# Reading a nanobody interface on a phage connector protein

The surface this nanobody covers is mostly helical, mixing hydrophobic and aromatic side chains with acidic ones and a few loops. It belongs to a phage gp6-like head-tail connector protein from Intestinimonas butyriciproducens. Every structure and outcome here is computed rather than measured, so statements about binding are predictions from a modeled interface.

Target sequence: MDADKLARLKAYMHAEDEEDGLLCSLYEAAVTYLSGAGISDTPARASLYELAAFGLTLGYYDEMRRTDQDNPRVEENPALRRIINQLKLGEPGVL

Starting nanobody: QVKLQQSGGGLVQPGGSLRLSCAASESISGLNLWGWYRQAPGNQRELVATITSSGSTSYADSVKGRFTISRDNAKNTVYLQMNNLEPGDTAVYYCNLLDFAGAPRVDKYWGQGTQVTVSS

A model of the two together, with the target as the first chain:
């Protein structure tokens, strides 16, 4: 994860004081999911891809900080689900 | 279903040390995050330390330099080494595991809790 992307992630999450290694690991989880879902990071879709990856990363970070036993919040985010679905529909050769 | 089994708590004098353990019932491969949390009576549960599957660590300011989180992937176990314990560290300690294999769903597991009491 390059330094510029990490700085944008920290600003997106309001987590400028958080450990770089932790944030990079959560971002890796987001990218690994997107790759496993067949979603590619291409120049034509870079902004939408980053929004999906950063949104997932924030969701994982919030889940880490949440201490109650209530329902998971990441998979219940409709805006994030719509972004991911839009990316899936735009993949070459999908379907 | 993954279950987390804790051990290693107890009563210790101020300045003493304890090592907490938390073992997962199943092997957890891929991206995951272990954490230790604690809850003193009348307080909310607070995050104490985390360790990522890549080995990166994070600590609450109140325990930096005294506590060390570590993991043994072969044993599916996370540890918390607690040194120079203070009465303010008295709490029930809980381990936690976040498993990202089902992303975007995060599977979250809690241990049963282990009492740590720091008293003369």

Residues are numbered sequentially along each chain, without an antibody numbering scheme. Each mutant is built on and compared with the working design, the best one so far.

## 1. T52S

Binder Thr52, in CDR2, lies against target Leu22 and Ser25 and hydrogen-bonds to the latter. What follows when it loses a methyl group?

The mutant ranks lower. Ser52 holds no lasting contact, the nanobody repositions, and binder Leu33 leaves target Leu22 and Met64. Threonine's branch may help seat its hydroxyl against the helix.

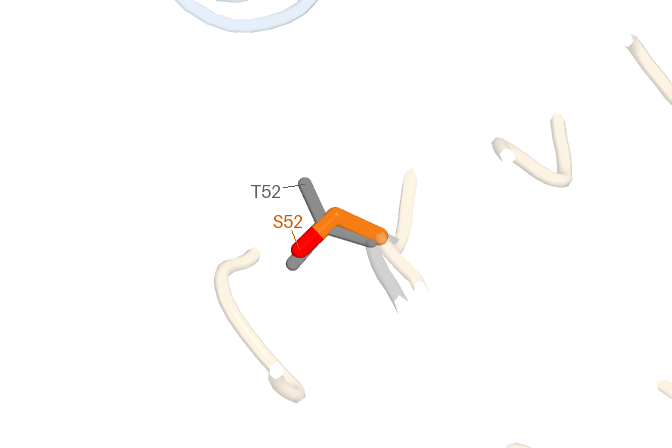
T52S is shown with the old binder overlaid on the new pose and no target residue near enough to draw; close-ups color the old side chain gray, the new one orange and target residues blue. Only one of the repeated predictions is pictured each time, with dashes for its possible hydrogen bonds; only those that persist from model to model count as bonds in the text.

## 2. L31I

In CDR1, binder Leu31 rests on target Glu28, Ala29 and Thr32. How does its isomer compare?

Predicted affinity is about the same, and Leu31 stays. Isoleucine keeps Glu28 and Ala29 but misses Thr32, suggesting that the exact hydrophobic shape matters little here.

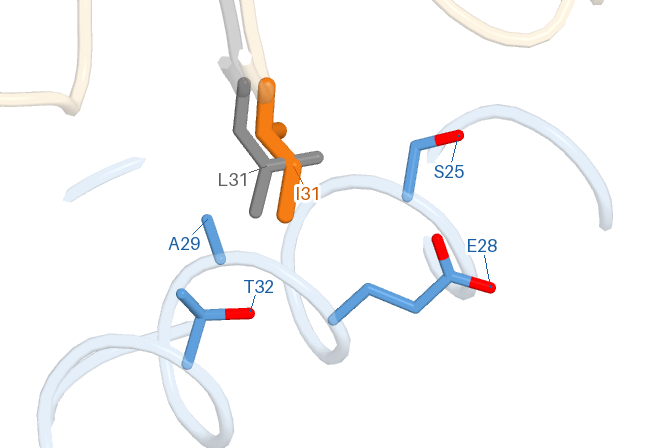
L31I is shown with target Ser25, Glu28, Ala29 and Thr32.

## 3. P104I

Binder Pro104, in CDR3, touches target Tyr33 and Glu75. What does replacing its ring with a branched chain do?

The ranking is essentially unchanged, so proline remains. Ile104 keeps Tyr33 and trades Glu75 for target Leu56, Leu80 and Ile84. The added hydrophobic contact may be offset by a less rigid loop.

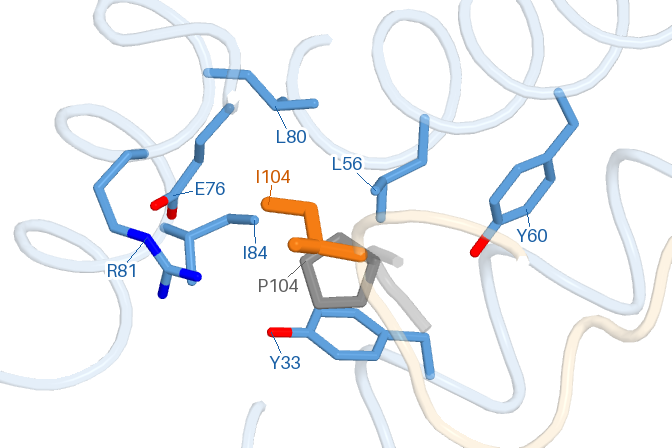
P104I is shown with target Tyr33, Leu56, Tyr60, Glu76, Leu80, Arg81 and Ile84.

## 4. S58N/L98F

Binder Ser58, in CDR2, hydrogen-bonds to target Glu18 and touches Glu19, while CDR3's Leu98 sits against target Glu63 and Met64. What happens when both grow?

Predicted binding is weaker. Asn58 meets target Gly21 and hydrogen-bonds to Ser25, and Phe98 keeps leucine's partners. The nanobody shifts, separating binder Phe100 from target Leu26. This mutant alone cannot tell which edit is responsible.

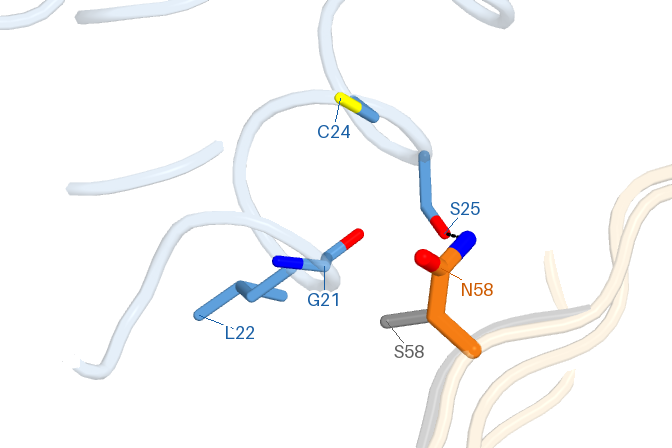
S58N is shown with target Gly21, Leu22, Cys24 and Ser25, the old binder overlaid on the new pose.

## 5. K108E

Binder Lys108, in CDR3, forms a salt bridge with target Glu63 and hydrogen-bonds to the backbone of Glu63 and Arg66, though it sits near Arg66's positive charge. How does reversing its charge play out?

The mutant ranks far lower, and no reliable complex emerges. Glutamate cannot donate those hydrogen bonds and probably repels Glu63, outweighing any attraction to Arg66.

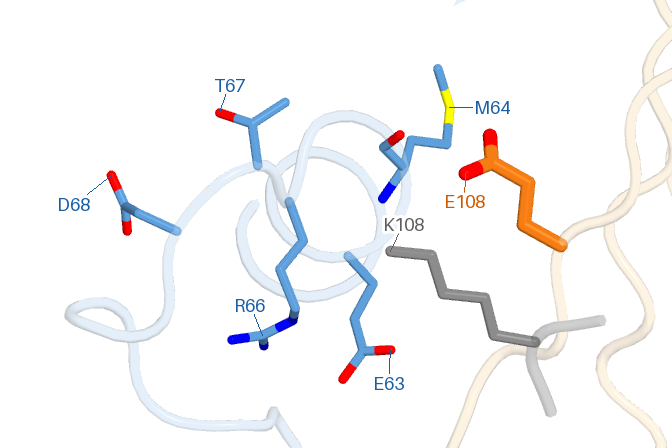
K108E is shown with target Glu63, Met64, Arg66, Thr67 and Asp68.

## 6. F100Y

The ring of binder Phe100, in CDR3, nestles among target Leu26, Ala29 and Tyr60. What difference does a hydroxyl make?

Predicted affinity is far lower, and the nanobody's placement becomes uncertain. This largely nonpolar site may offer neither room nor a hydrogen-bond partner for the hydroxyl.

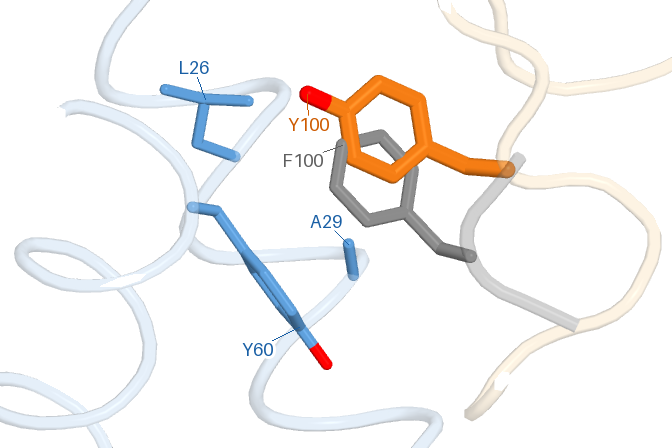
F100Y is shown with target Leu26, Ala29 and Tyr60.

## 7. T52A/K108Y

Binder Thr52 hydrogen-bonds to target Ser25, and Lys108 engages target Glu63 and Arg66. How does the design fare with alanine and tyrosine in their places?

It ranks much lower, without a trustworthy bound arrangement. The edits remove a hydroxyl at one site and a positive charge at the other. Either loss could matter, and their effects cannot be separated.

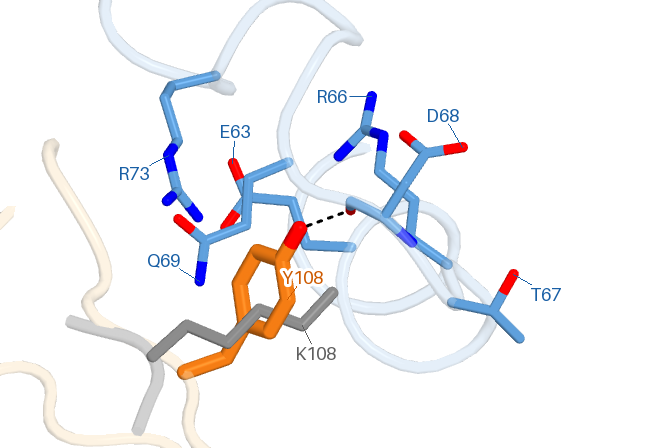
K108Y is shown with target Glu63, Arg66, Thr67, Asp68, Gln69 and Arg73.

## 8. L31S

Binder Leu31 covers target Glu28, Ala29 and Thr32. What does a small polar residue do there?

Predicted binding is stronger, and this mutant becomes the working design. Ser31 only grazes Ala29 and Thr32, but the backbone of binder Ala103 gains hydrogen bonds to target Tyr33 and Arg81, while some contacts around Gly21 and Leu22 lapse. Removing bulk from CDR1 may let CDR3 settle better.

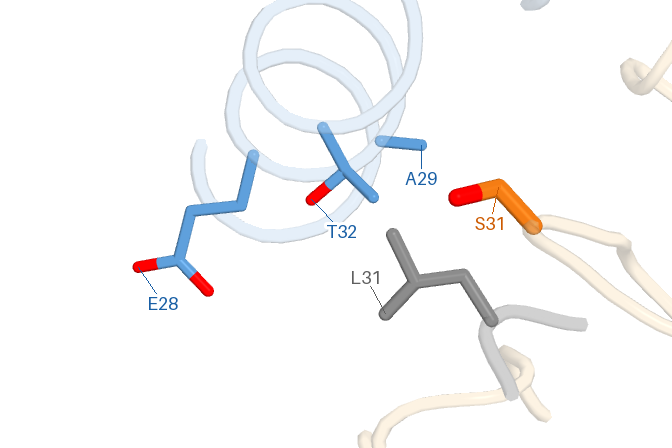
L31S is shown with target Glu28, Ala29 and Thr32.

## 9. F100I

Binder Phe100 now contacts target Ala29 and Tyr60. How does an aliphatic side chain compare?

The mutant ranks lower. Ile100 touches the same two residues, so the contacts alone do not explain the drop. A flat, unsubstituted ring may fill this site better than either isoleucine or tyrosine.

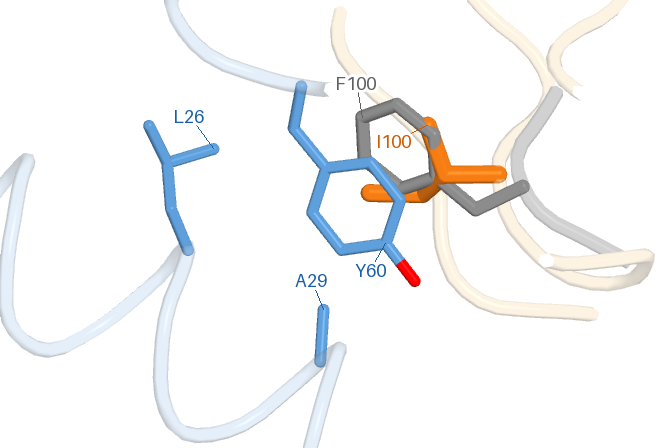
F100I is shown with target Leu26, Ala29 and Tyr60.

## 10. L98K

Binder Leu98 lies against target Glu63 and Met64. What comes of putting a positive charge beside that glutamate?

Predicted affinity is much lower, and the modeled complex is unreliable. Burying a charge beside Met64 probably costs more than pairing with Glu63 could return, especially with binder Lys108 already nearby.

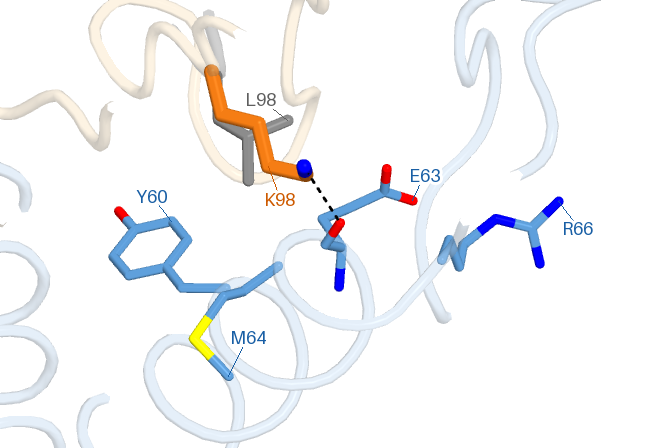
L98K is shown with target Tyr60, Glu63, Met64 and Arg66.

## 11. T50D

Binder Thr50, at the start of CDR2, only brushes target Leu22 and Met64. What is the effect of aspartate?

The mutant ranks far lower and finds no dependable position on the target. Even a lightly touching residue can be enclosed, and a carboxylate between these hydrophobic side chains would probably lose water without gaining a partner.

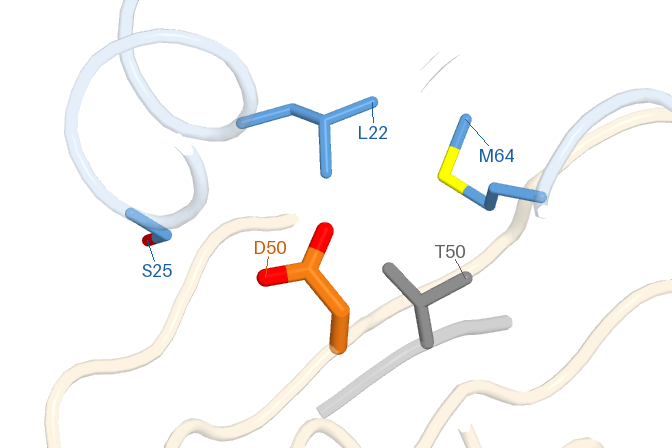
T50D is shown with target Leu22, Ser25 and Met64.

## 12. S58G

In the working design, binder Ser58 hydrogen-bonds to target Glu19 and touches Leu22. What if its side chain goes?

Predicted binding is weaker. Gly58 makes no consistent contact, which suggests that a polar side chain helps hold this edge of the interface.

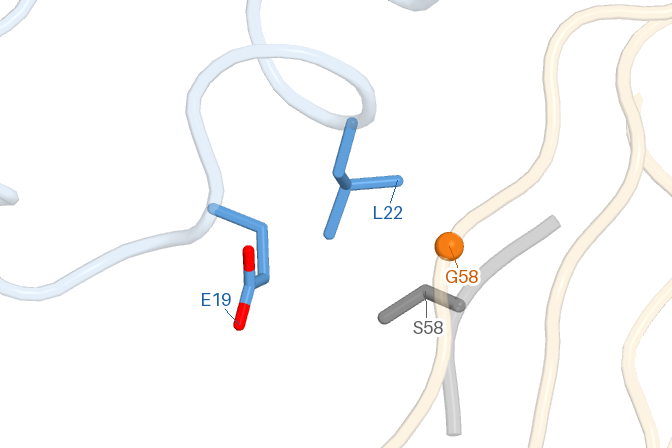
S58G is shown with target Glu19 and Leu22.

## 13. S58N

Binder Ser58 still meets target Glu19 and Leu22. How does asparagine do, this time without an edit at 98?

This mutant ranks higher and is carried forward. Asn58 lies against Leu22 and hydrogen-bonds to its backbone and to target Ser25, although binder Lys64 loses a salt bridge with Glu19. The longer amide seems to reach polar partners along the helix that serine misses.

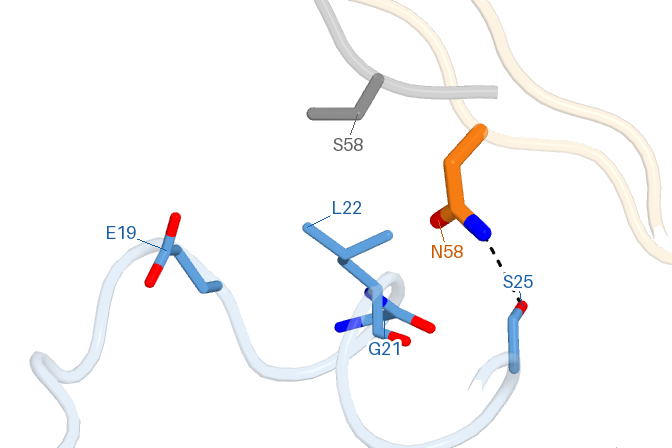
S58N is shown with target Glu19, Gly21, Leu22 and Ser25.

## 14. S31G

Binder Ser31 now hydrogen-bonds to the backbone of target Ala29 and touches Thr32 and Tyr33. What follows from shrinking it further?

Predicted affinity is lower. Gly31 has no persistent contact, and hydrogen bonds from binder Ser54 to target Glu28 and from Asn58 to Ser25 disappear. Serine may strike a balance, less bulky than leucine or isoleucine yet able to steady the loop.

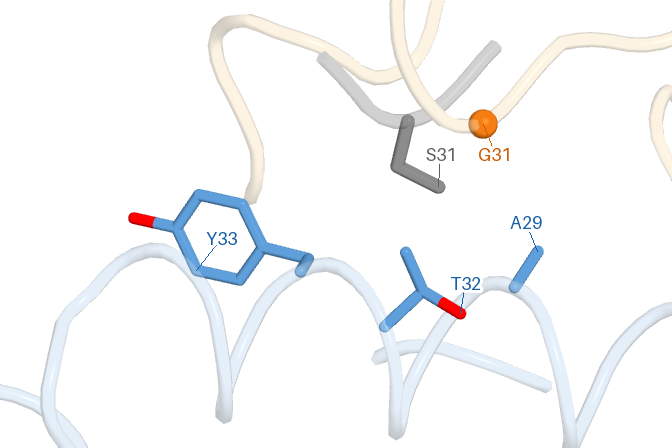
S31G is shown with target Ala29, Thr32 and Tyr33.

## 15. L98F

Binder Leu98 remains against target Glu63 and Met64. How does phenylalanine fare as a single edit?

The mutant ranks far lower. Phe98 keeps both neighbors, but binder Asn58 loses its bond to the target Leu22 backbone and Pro104 leaves target Glu76. The ring may be too bulky for a close fit. That makes L98F the likelier liability in mutant 4, though the background differs.

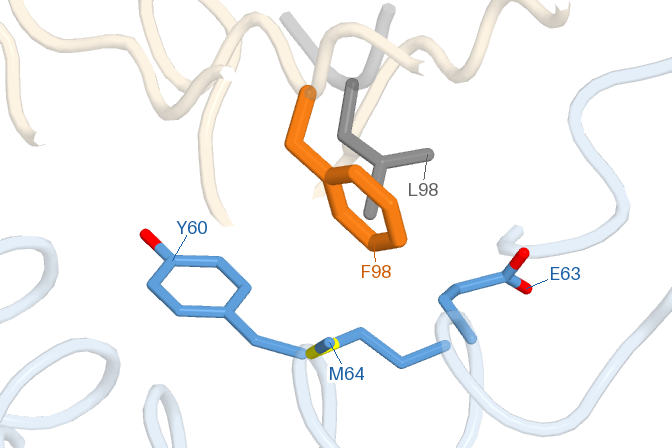
L98F is shown with target Tyr60, Glu63 and Met64.

## 16. S56I/A103G

Binder Ser56, in CDR2, hydrogen-bonds to target Glu28. Ala103, in CDR3, touches target Tyr33 and bonds through its backbone to Tyr33 and Arg81. What happens when one grows and the other shrinks?

Predicted binding is stronger, and both edits join the working design. Ile56 rests on target Gly21, and the Gly103 backbone hydrogen-bonds to target Tyr60. The nanobody shifts, bringing binder Thr50 against target Met64 and Thr52 into a hydrogen bond with Ser25, while Ser31 retains only a nonpolar contact with Ala29. Isoleucine may cover the space over Gly21 while glycine frees the loop, but neither can be credited alone.

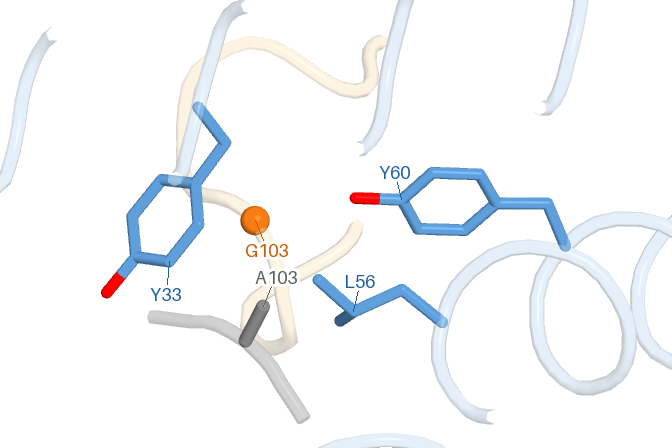
A103G is shown with target Tyr33, Leu56 and Tyr60.

## 17. L98M/V106P

In CDR3, binder Leu98 touches target Glu63 and Met64, and Val106 touches target Tyr60, Pro72 and Val74. How do a flexible chain and a rigid ring compare?

Together they rank lower. Met98 keeps leucine's partners, but Pro106 misses Pro72. Binder Pro104 loses target Val74 and its backbone bond with Glu75, and Arg105 also leaves Glu75. The new proline may distort the loop, although methionine could contribute too.

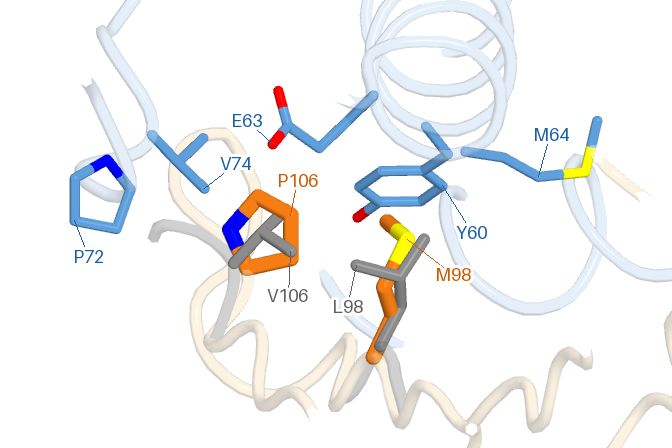
L98M/V106P is shown with target Tyr60, Glu63, Met64, Pro72 and Val74.

## 18. T52L

Binder Thr52 sits against target Ser25 and hydrogen-bonds to it. What does a larger, nonpolar residue bring?

Predicted affinity is far lower. Leu52 touches Ser25 and Leu26 but cannot make the hydrogen bond, and binder Asn58 and Lys64 both lose their hold on target Glu18. Since serine also ranks lower, this site seems to need both threonine's shape and its hydroxyl.

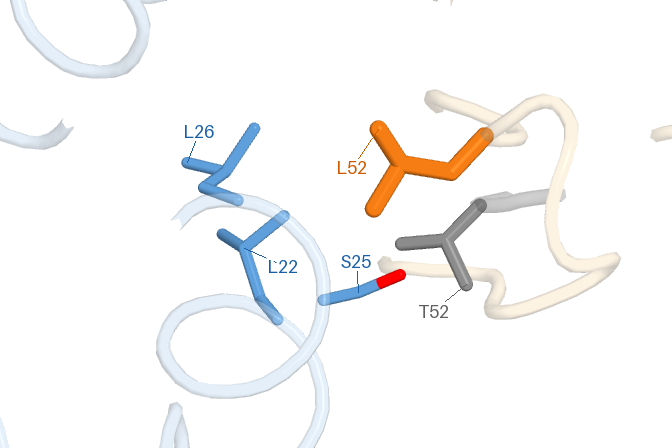
T52L is shown with target Leu22, Ser25 and Leu26.

## What this target wants

The best design overall is mutant 16, carrying L31S/S56I/S58N/A103G. It ranks far higher than the start, and its interface is modeled with confidence.

Final sequence: QVKLQQSGGGLVQPGGSLRLSCAASESISGSNLWGWYRQAPGNQRELVATITSSGITNYADSVKGRFTISRDNAKNTVYLQMNNLEPGDTAVYYCNLLDFAGGPRVDKYWGQGTQVTVSS

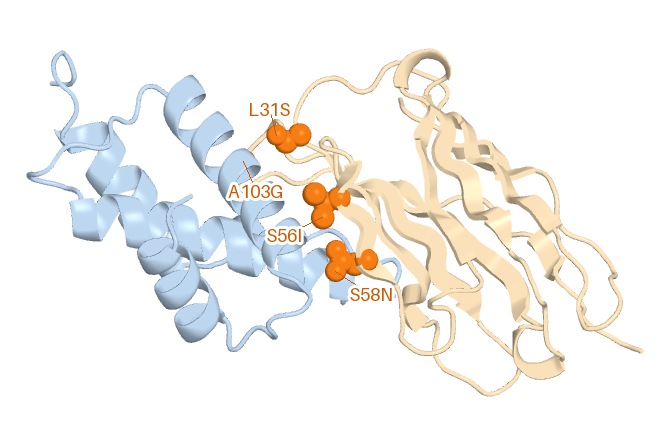
The final complex shows the target in pale blue and the binder in pale orange, with side chains that differ from the start as orange spheres.

The predictions favor a closely fitted hydrophobic center. Binder Phe100 meets target Leu26, Ala29 and Tyr60, while binder Leu98 and Thr50 join Leu33 and Leu47 around target Met64. Framework residues Tyr37, Arg45 and Trp110 cover target Thr67, though no mutant tests them.

Around that center, the predictions favor well-placed polar groups on the binder: Lys108 for target Glu63 and the nearby backbone, Thr52 for target Ser25, an amide at 58 near the Glu18 to Ser25 stretch, and a small serine at 31. Ile56 and Gly103 are favored as a pair, and position 104 accepts proline or isoleucine.

They disfavor lysine or phenylalanine at binder position 98, an acid at 50 or 108, tyrosine or isoleucine at 100, serine or leucine at 52, and glycine at 31 or 58. Methionine at 98 with proline at 106 is also a combination to avoid.